Researcher: A phenylalanine stands out among the smaller and charged residues of this site, on a bacterial polymer-forming cytoskeletal protein.

The target sequence is: MSKALKFTKEQKTNSFLSASVELEGKLTVKGGIRIDGTLNGFLESESTIFLGDTAVINAQIVTKSLVSSGKIKGSIAAEDTVNINYPGSVEGEIKTCNLSIEKDVFFNAKCQLLSPQNNHLPKKKKPKFPRKAIPNRD

The starting minibinder is: DDDFTIIFELRIRDKKHPSNDLFADGKIIMDKNGKITDYLMRVSSYDGRKLTEKEKREQIKRVFYILFPPYENQ

Predicted structure:
């Protein structure tokens, strides 16, 4: 048994969620978050989600921007950008204004790119959040 | 300065220590420097074992470590 954990400001970390931890459920963050572990379910942020190369996300992701080197299966709705970096992967569905994918990533997703002409311009347009898919028909 | 808020409803599984699985739900509020200014959290053992008050405090600390390791202690 290791010594008891102590919370100190002296410890340095760039990482939210240890790579040894698997989470199931809903995680909502006001602000940015970096994830290196496994999350199954729902992940939401008002800002940027960063996924490390050990991250495994089986979830509906709703965010402003996503930068990922991890494995994603599910749906991604990002108001601004999605950047998929090596050695990451995506399987499922992406809805975003800007999509950037590095070479040699595994990418098997249906993409809907939002443009200022074809997309909601004001935030007052009410996006639908159906039970299973990102809506685009209003 | 902006608050940094995490809201969660999680089953927490630790691949290295599966006997330590928890249910945890709550809300954590931090200032811009990462200092926790308030929180509300409930924890329970996944296997239904009743936790003593000492164990609850220890598991709450574990959840903080899992969510933002390492974490500042007041």
């Amino acid at each position: 048994m290791s010594k008891a954990l102590k919370f100190t400001k002296e410890q340095k970390t760039n990482s939210f969620l240890s790579a040894s931890v698997e989470l199931e459920g809903k995680l909502t963050v006001k602000g940015g978050i970096r994830i290196d572990g496994t999350l199954n379910g729902f992940l939401e942020s008002e800002s940027t989600i960063f996924l490390g190369d050990t991250a495994v996300i089986n979830a509906q992701i709703v965010t402003k921007s996503l930068v990922s080197s991890g494995k994603i299966k599910g749906s991604i709705a990002a108001e601004d950008t999605v950047n998929i970096n090596y050695p990451g992967s995506v399987e499922g569905e992406i809805k975003t204004c800007n999509l950037s994918i590095e070479k040699d990533v595994f990418f098997n997703a249906k993409c809907q790119l939002l443009s200022p002409q074809n997309n909601h311009l004001p935030k007052k347009k009410k996006p639908k959040f159906p039970r299973k898919a990102i809506p685009n028909r209003d | 300065d902006d608050d940094f808020t995490i809201i969660f409803e999680l089953r927490i599984r630790d691949k290295k220590h599966p006997s330590n699985d928890l249910f945890a739900d709550g809300k954590i509020i931090m200032d811009k420097n990462g200092k926790i200014t308030d929180y509300l959290m409930r924890v329970s053992s996944y296997d239904g074992r009743k936790l003593t008050e000492k164990e609850k405090r220890e598991q709450i600390k574990r959840v903080f470590y899992i969510l933002f390791p390492p974490y500042e202690n007041q």

How does the binder sit there?

Modeller: That is the target's Phe16, which meets binder Ile6, Leu67 and Phe68. The binder's first strand pairs through backbone hydrogen bonds with the target stretch from Glu22 to Lys30, and its helix lies against Phe7, Phe16 and Val21. All structures and outcomes here are computed predictions, with nothing measured experimentally.

Researcher: What does Leu67Phe do in the binder's helix?

Modeller: Predicted binding is improved, and this design becomes the current lead. Leucine lies against target Phe16, whereas phenylalanine reaches Leu27 in a shifted pose. The larger ring plausibly fills that hydrophobic area better.

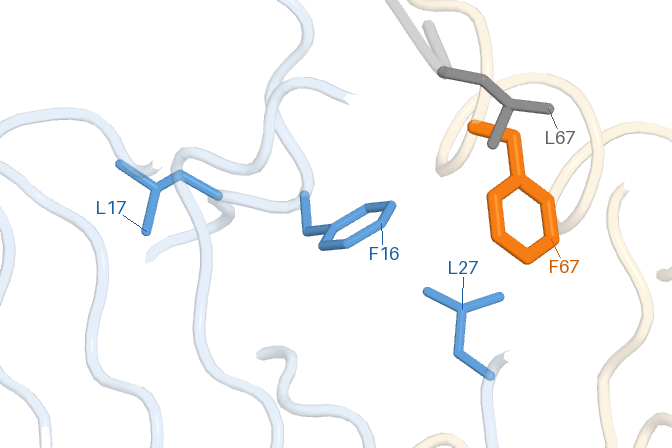
Leu67Phe near target Phe16, Leu17 and Leu27, with the old side chain gray, the new one orange and target residues blue. In every panel, a dashed line is a polar contact in that particular model; the text follows the consensus of the predictions, so the two can differ.

Researcher: And Ile6Thr in the first strand, with Phe64Leu in the helix?

Modeller: Predicted binding is essentially unchanged, so the lead stays. Threonine, branched like isoleucine, still rests against target Val29. Position 64 has no lasting target contact with either side chain.

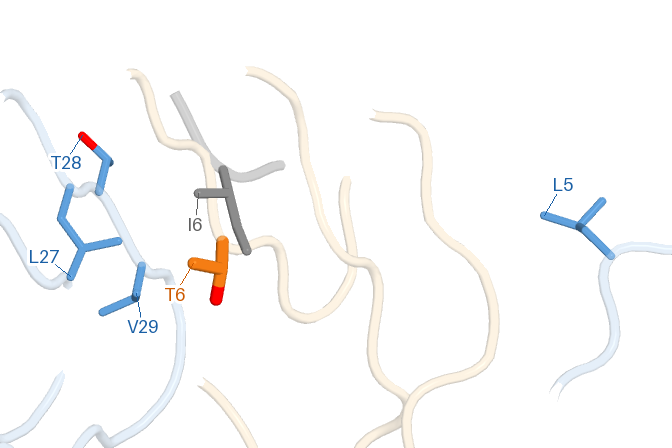
Ile6Thr with target Leu5, Leu27, Thr28 and Val29.

Researcher: What about Ile7Thr, with Ser45Asp in the third strand?

Modeller: Predicted affinity holds level, and neither substitution is kept. Position 7 bonds to target Thr28 through its backbone, which threonine does equally well. Position 45 stays clear of the target.

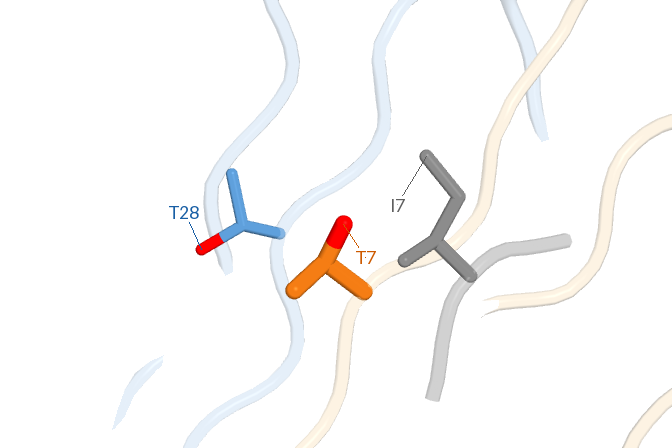
Ile7Thr beside target Thr28.

Researcher: How do Phe23Gly and Gly34Thr fare, in the second and third strands?

Modeller: They are computed to be strongly unfavorable and are dropped. No reliable pose emerges, although neither original residue holds the target. Removing a bulky side chain or replacing a flexible glycine may disturb the binder's own fold.

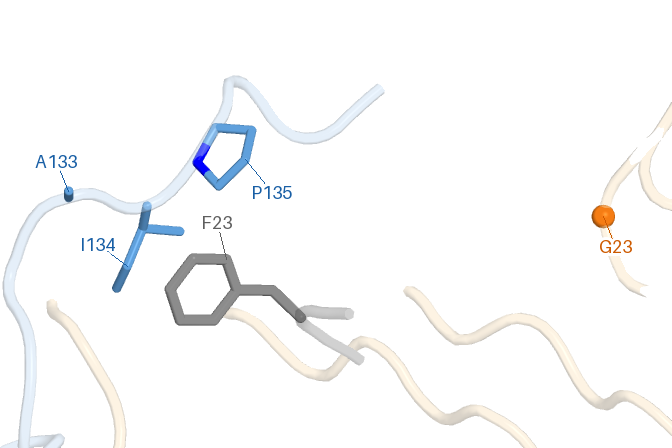
Phe23Gly laid onto the earlier pose, near target Ala133, Ile134 and Pro135.

Researcher: What happens with Asp25Glu in the second strand?

Modeller: Predicted binding is about the same, and the lead stands. Aspartate forms a salt bridge with target Arg137 that the longer glutamate loses, so that bridge appears dispensable.

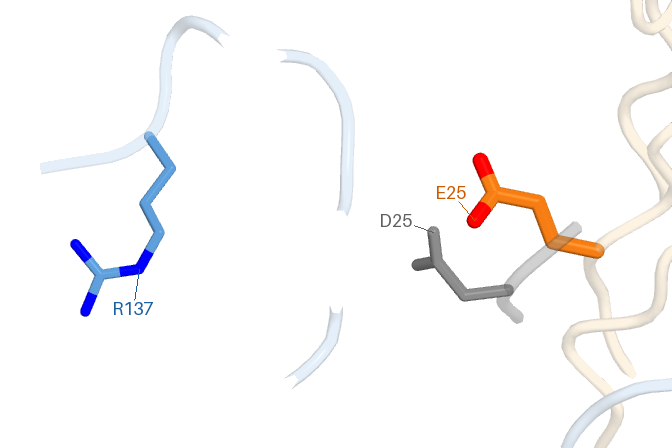
Asp25Glu with target Arg137.

Researcher: And Leu10Trp in the first strand, together with Phe64Ile?

Modeller: Predicted affinity decreases sharply, so both are discarded. Leu10 nestles against target Leu23 and Gly25, but the new design has no dependable pose. Tryptophan may be too bulky there, though the helix substitution could also contribute.

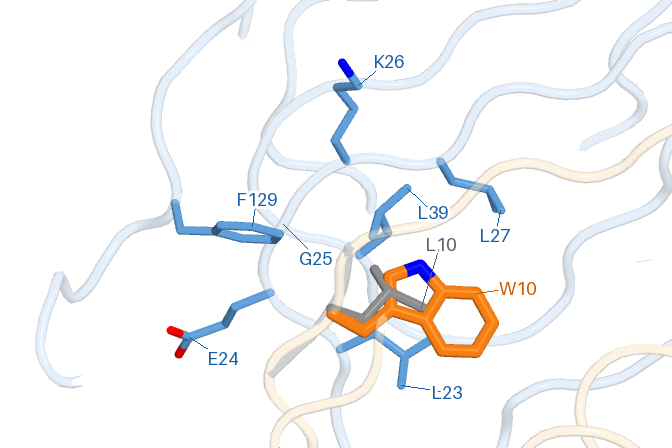
Leu10Trp laid onto the earlier pose, near target Leu23, Gly25 and Leu27.

Researcher: What about Lys35Trp in the third strand, with Phe68Tyr just past the helix?

Modeller: The modelled interface is no better or worse, and the lead remains. Position 35 has no regular target contact. Phe68 only grazes target Asn14, and tyrosine brushes Lys9 and Gln11 just as lightly. Binder Arg11 loses its salt bridge to target Glu24 without evident cost.

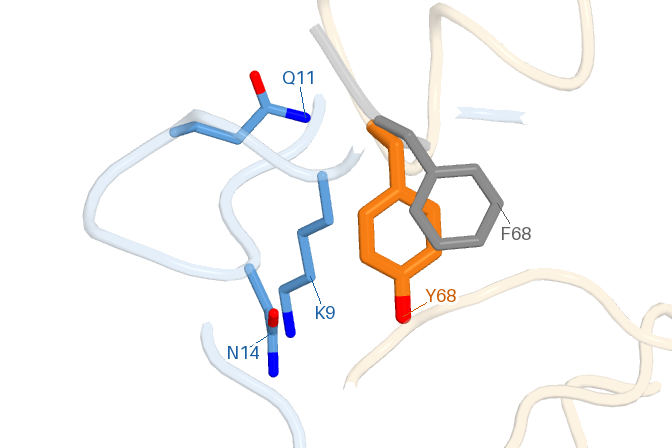
Phe68Tyr with target Lys9, Gln11 and Asn14, the old binder laid onto the new pose.

Researcher: How about Thr5Pro in the first strand and Lys56Arg in the helix?

Modeller: The modelled interface improves greatly, making this the current lead. Proline keeps the backbone bond to target Lys30 and also leans against that residue. In the shifted pose, binder Asp3 and Phe4 engage Lys30 too, and Leu10 reaches target Lys26. Arg56 merely skims target Asp138, where lysine made a salt bridge. Proline may stiffen the strand's beginning in a useful shape, but the two substitutions are not separated.

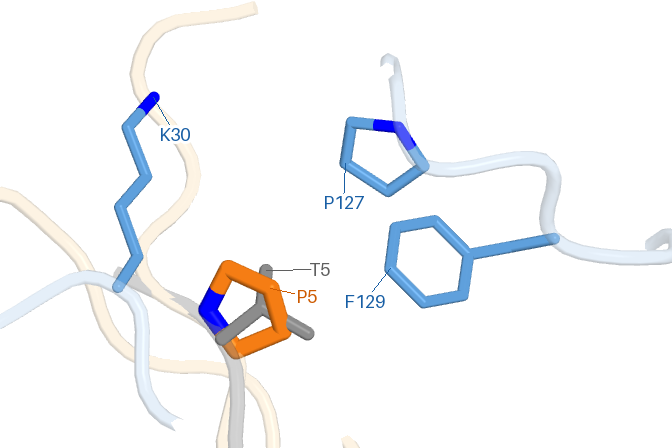
Thr5Pro with target Lys30, Pro127 and Phe129, the old binder laid onto the new pose.

Researcher: What follows from Arg56His and Phe67Trp, both in the helix?

Modeller: The pair is predicted to weaken binding considerably and is set aside. Histidine gives up the faint contact with target Asp138. Tryptophan still meets target Leu17 and Leu27, but loses the backbone hydrogen bond that Phe67 makes to target Phe16 in the lead. Binder Asp14 and Lys15 also release target Ser20. Perhaps the larger ring pushes the backbone away, though histidine may share responsibility.

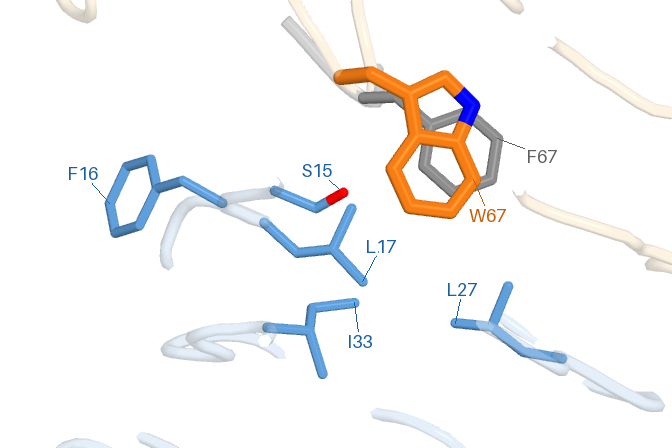
Phe67Trp with target Phe16, Leu17 and Leu27, the old binder laid onto the new pose.

Researcher: And Arg13Lys, in the loop after the first strand?

Modeller: Predicted binding is unchanged overall, so arginine stays. Lysine retains the backbone bond to target Glu22 and adds a salt bridge to it, while binder Lys15 loses its own. One positive charge seems simply to replace another.

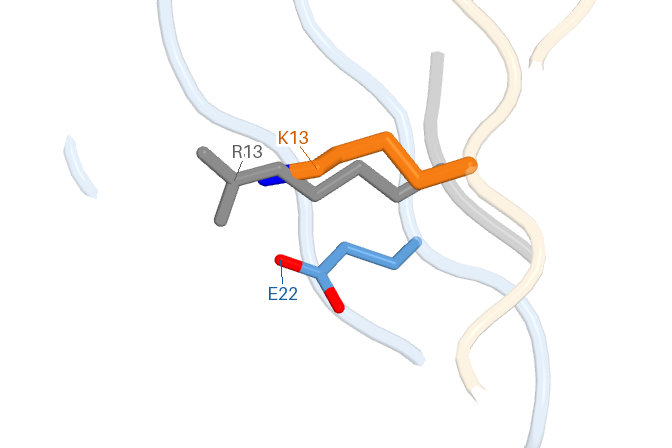
Arg13Lys beside target Glu22.

Researcher: What does Ile7Thr do alongside Leu40Asp in the third strand?

Modeller: The pair is computed to be roughly neutral and is not adopted. The backbone bond to target Thr28 again survives, and position 40 makes no persistent target contact either way.

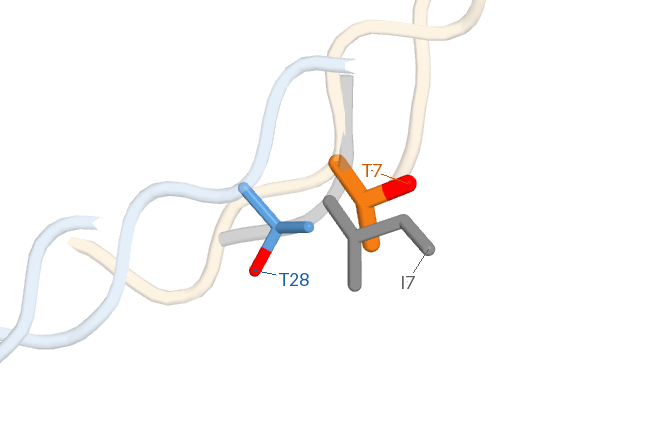
Ile7Thr next to target Thr28.

Researcher: What about Met30Gln in the binder's second strand?

Modeller: Predicted affinity hardly moves, leaving the lead in place. Methionine rests against target Asn14, while glutamine only brushes Thr13 and Asn14. The binder's bonds to target Ser20 disappear too, so their loss alone need not be costly.

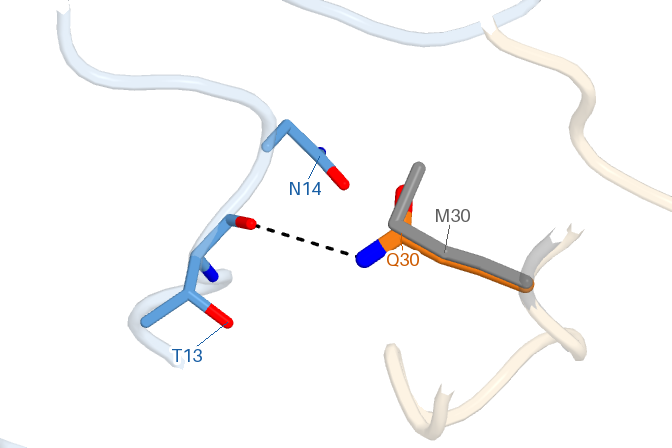
Met30Gln with target Thr13 and Asn14, the old binder laid onto the new pose.

Researcher: How does Leu10Gln fare with Lys27Tyr in the second strand?

Modeller: Predicted binding is greatly reduced, and neither is retained. Glutamine still meets target Leu23 and Gly25 but no longer Lys26. Tyrosine adds a hydrogen bond to the backbone of target Pro130, where lysine had no stable contact. Placing a polar amide in a hydrophobic spot is a plausible cause, though it is not isolated.

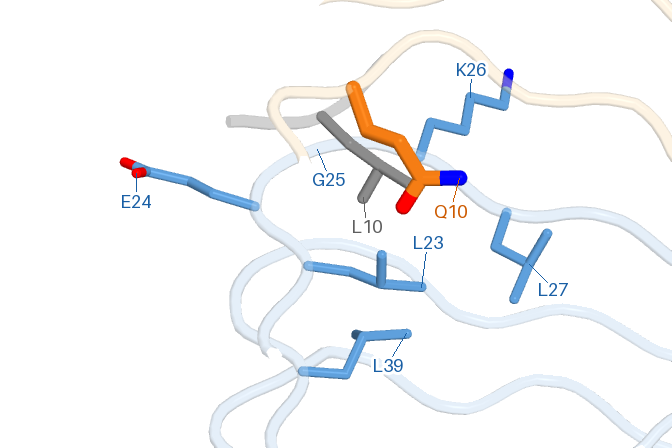
Leu10Gln with target Leu23, Gly25, Lys26 and Leu27.

Researcher: And Met30Gln combined with its strand neighbour Phe23Leu?

Modeller: Predicted affinity increases, and this design becomes the current lead. Glutamine now keeps methionine's contact with target Asn14 and adds a hydrogen bond to its backbone. Position 23 stays off the target. Since Met30Gln alone is neutral, Phe23Leu matters, by itself or in combination. Leucine may reposition the strand while preserving hydrophobic bulk that glycine lacks.

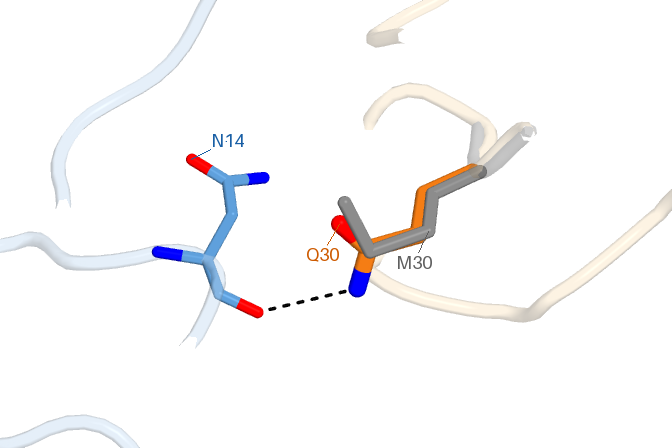
Met30Gln beside target Asn14, the old binder laid onto the new pose.

Researcher: What do Ile6Thr and Asp25Glu do to this lead?

Modeller: The modelled interface deteriorates severely, so the lead is kept. Threonine still touches target Val29, and glutamate gains only a glancing contact with Ile134. However, the pose shifts, breaking the bonds from binder Pro5 to target Lys30 and binder Gln30 to target Asn14. Both substitutions appear in neutral designs earlier, so their effect evidently depends on the surrounding sequence.

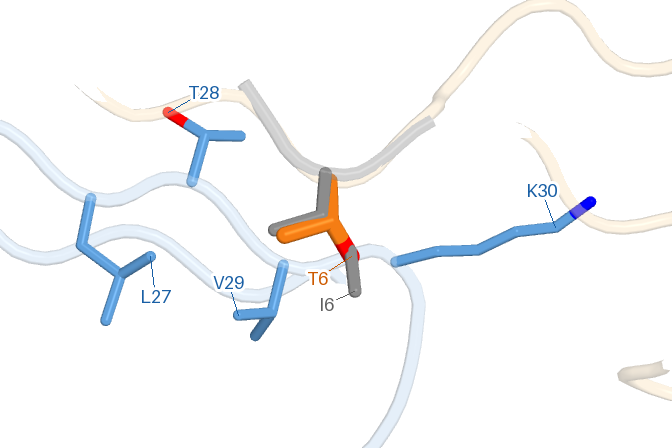
Ile6Thr with target Leu27, Thr28, Val29 and Lys30, the old binder laid onto the new pose.

Researcher: What about Phe4Val in the first strand, with Arg42Glu in the third?

Modeller: Predicted binding is reduced, and both are dropped. Phenylalanine covers target Lys30 and Gly31, while the shorter valine reaches only Lys30. Binder Asp3 loses its bond to Lys30, and Phe68 leaves target Ser15. Lost coverage is a likely cause, although the charge reversal at position 42, away from the target, could matter.

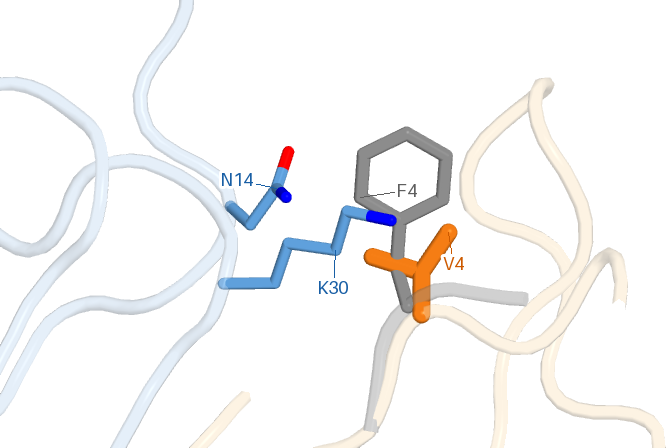
Phe4Val with target Asn14 and Lys30, the old binder laid onto the new pose.

Researcher: Which design is best overall?

Modeller: The one carrying Thr5Pro, Phe23Leu, Met30Gln, Lys56Arg and Leu67Phe. Its predicted binding is greatly improved over the start, with a confidently modelled interface.

Its sequence is: DDDFPIIFELRIRDKKHPSNDLLADGKIIQDKNGKITDYLMRVSSYDGRKLTEKERREQIKRVFYIFFPPYENQ

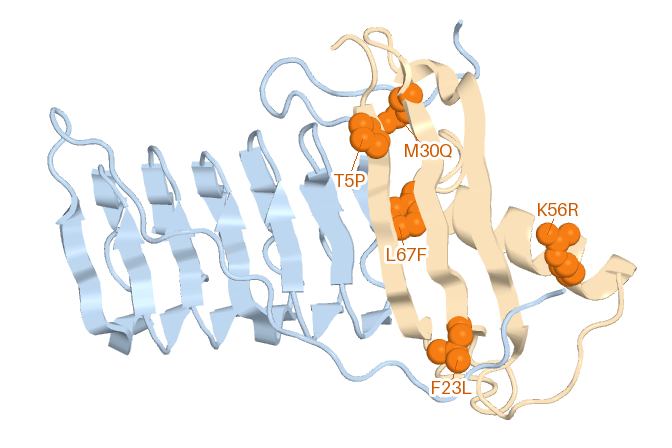
The final complex, with the target pale blue, the binder pale orange and side chains differing from the start as orange spheres.

Researcher: What does this target want from a binder?

Modeller: The predictions favor a strand whose positions 5, 7, 9, 11 and 13 pair by backbone with target Lys30, Thr28, Lys26, Glu24 and Glu22. Between them belong hydrophobic side chains: Ile6 against target Val29, and Leu10 and Ile12 against target Leu23. Phe4 and Pro5 suit target Lys30, while positive Arg11 and Lys15 complement the target's glutamates. Nearby, the predictions favor phenylalanine at 67, against target Leu17 and Leu27 and backbone-bonded to Phe16, and Gln30 at target Asn14 when accompanied by binder Leu23.

Positions 7 and 13 tolerate the modest changes tried. The predictions argue against tryptophan at 10 or 67, glutamine at 10, valine at 4, glycine at 23, and Thr6 combined with Glu25. Each warning comes from a paired substitution, so the individual blame remains uncertain.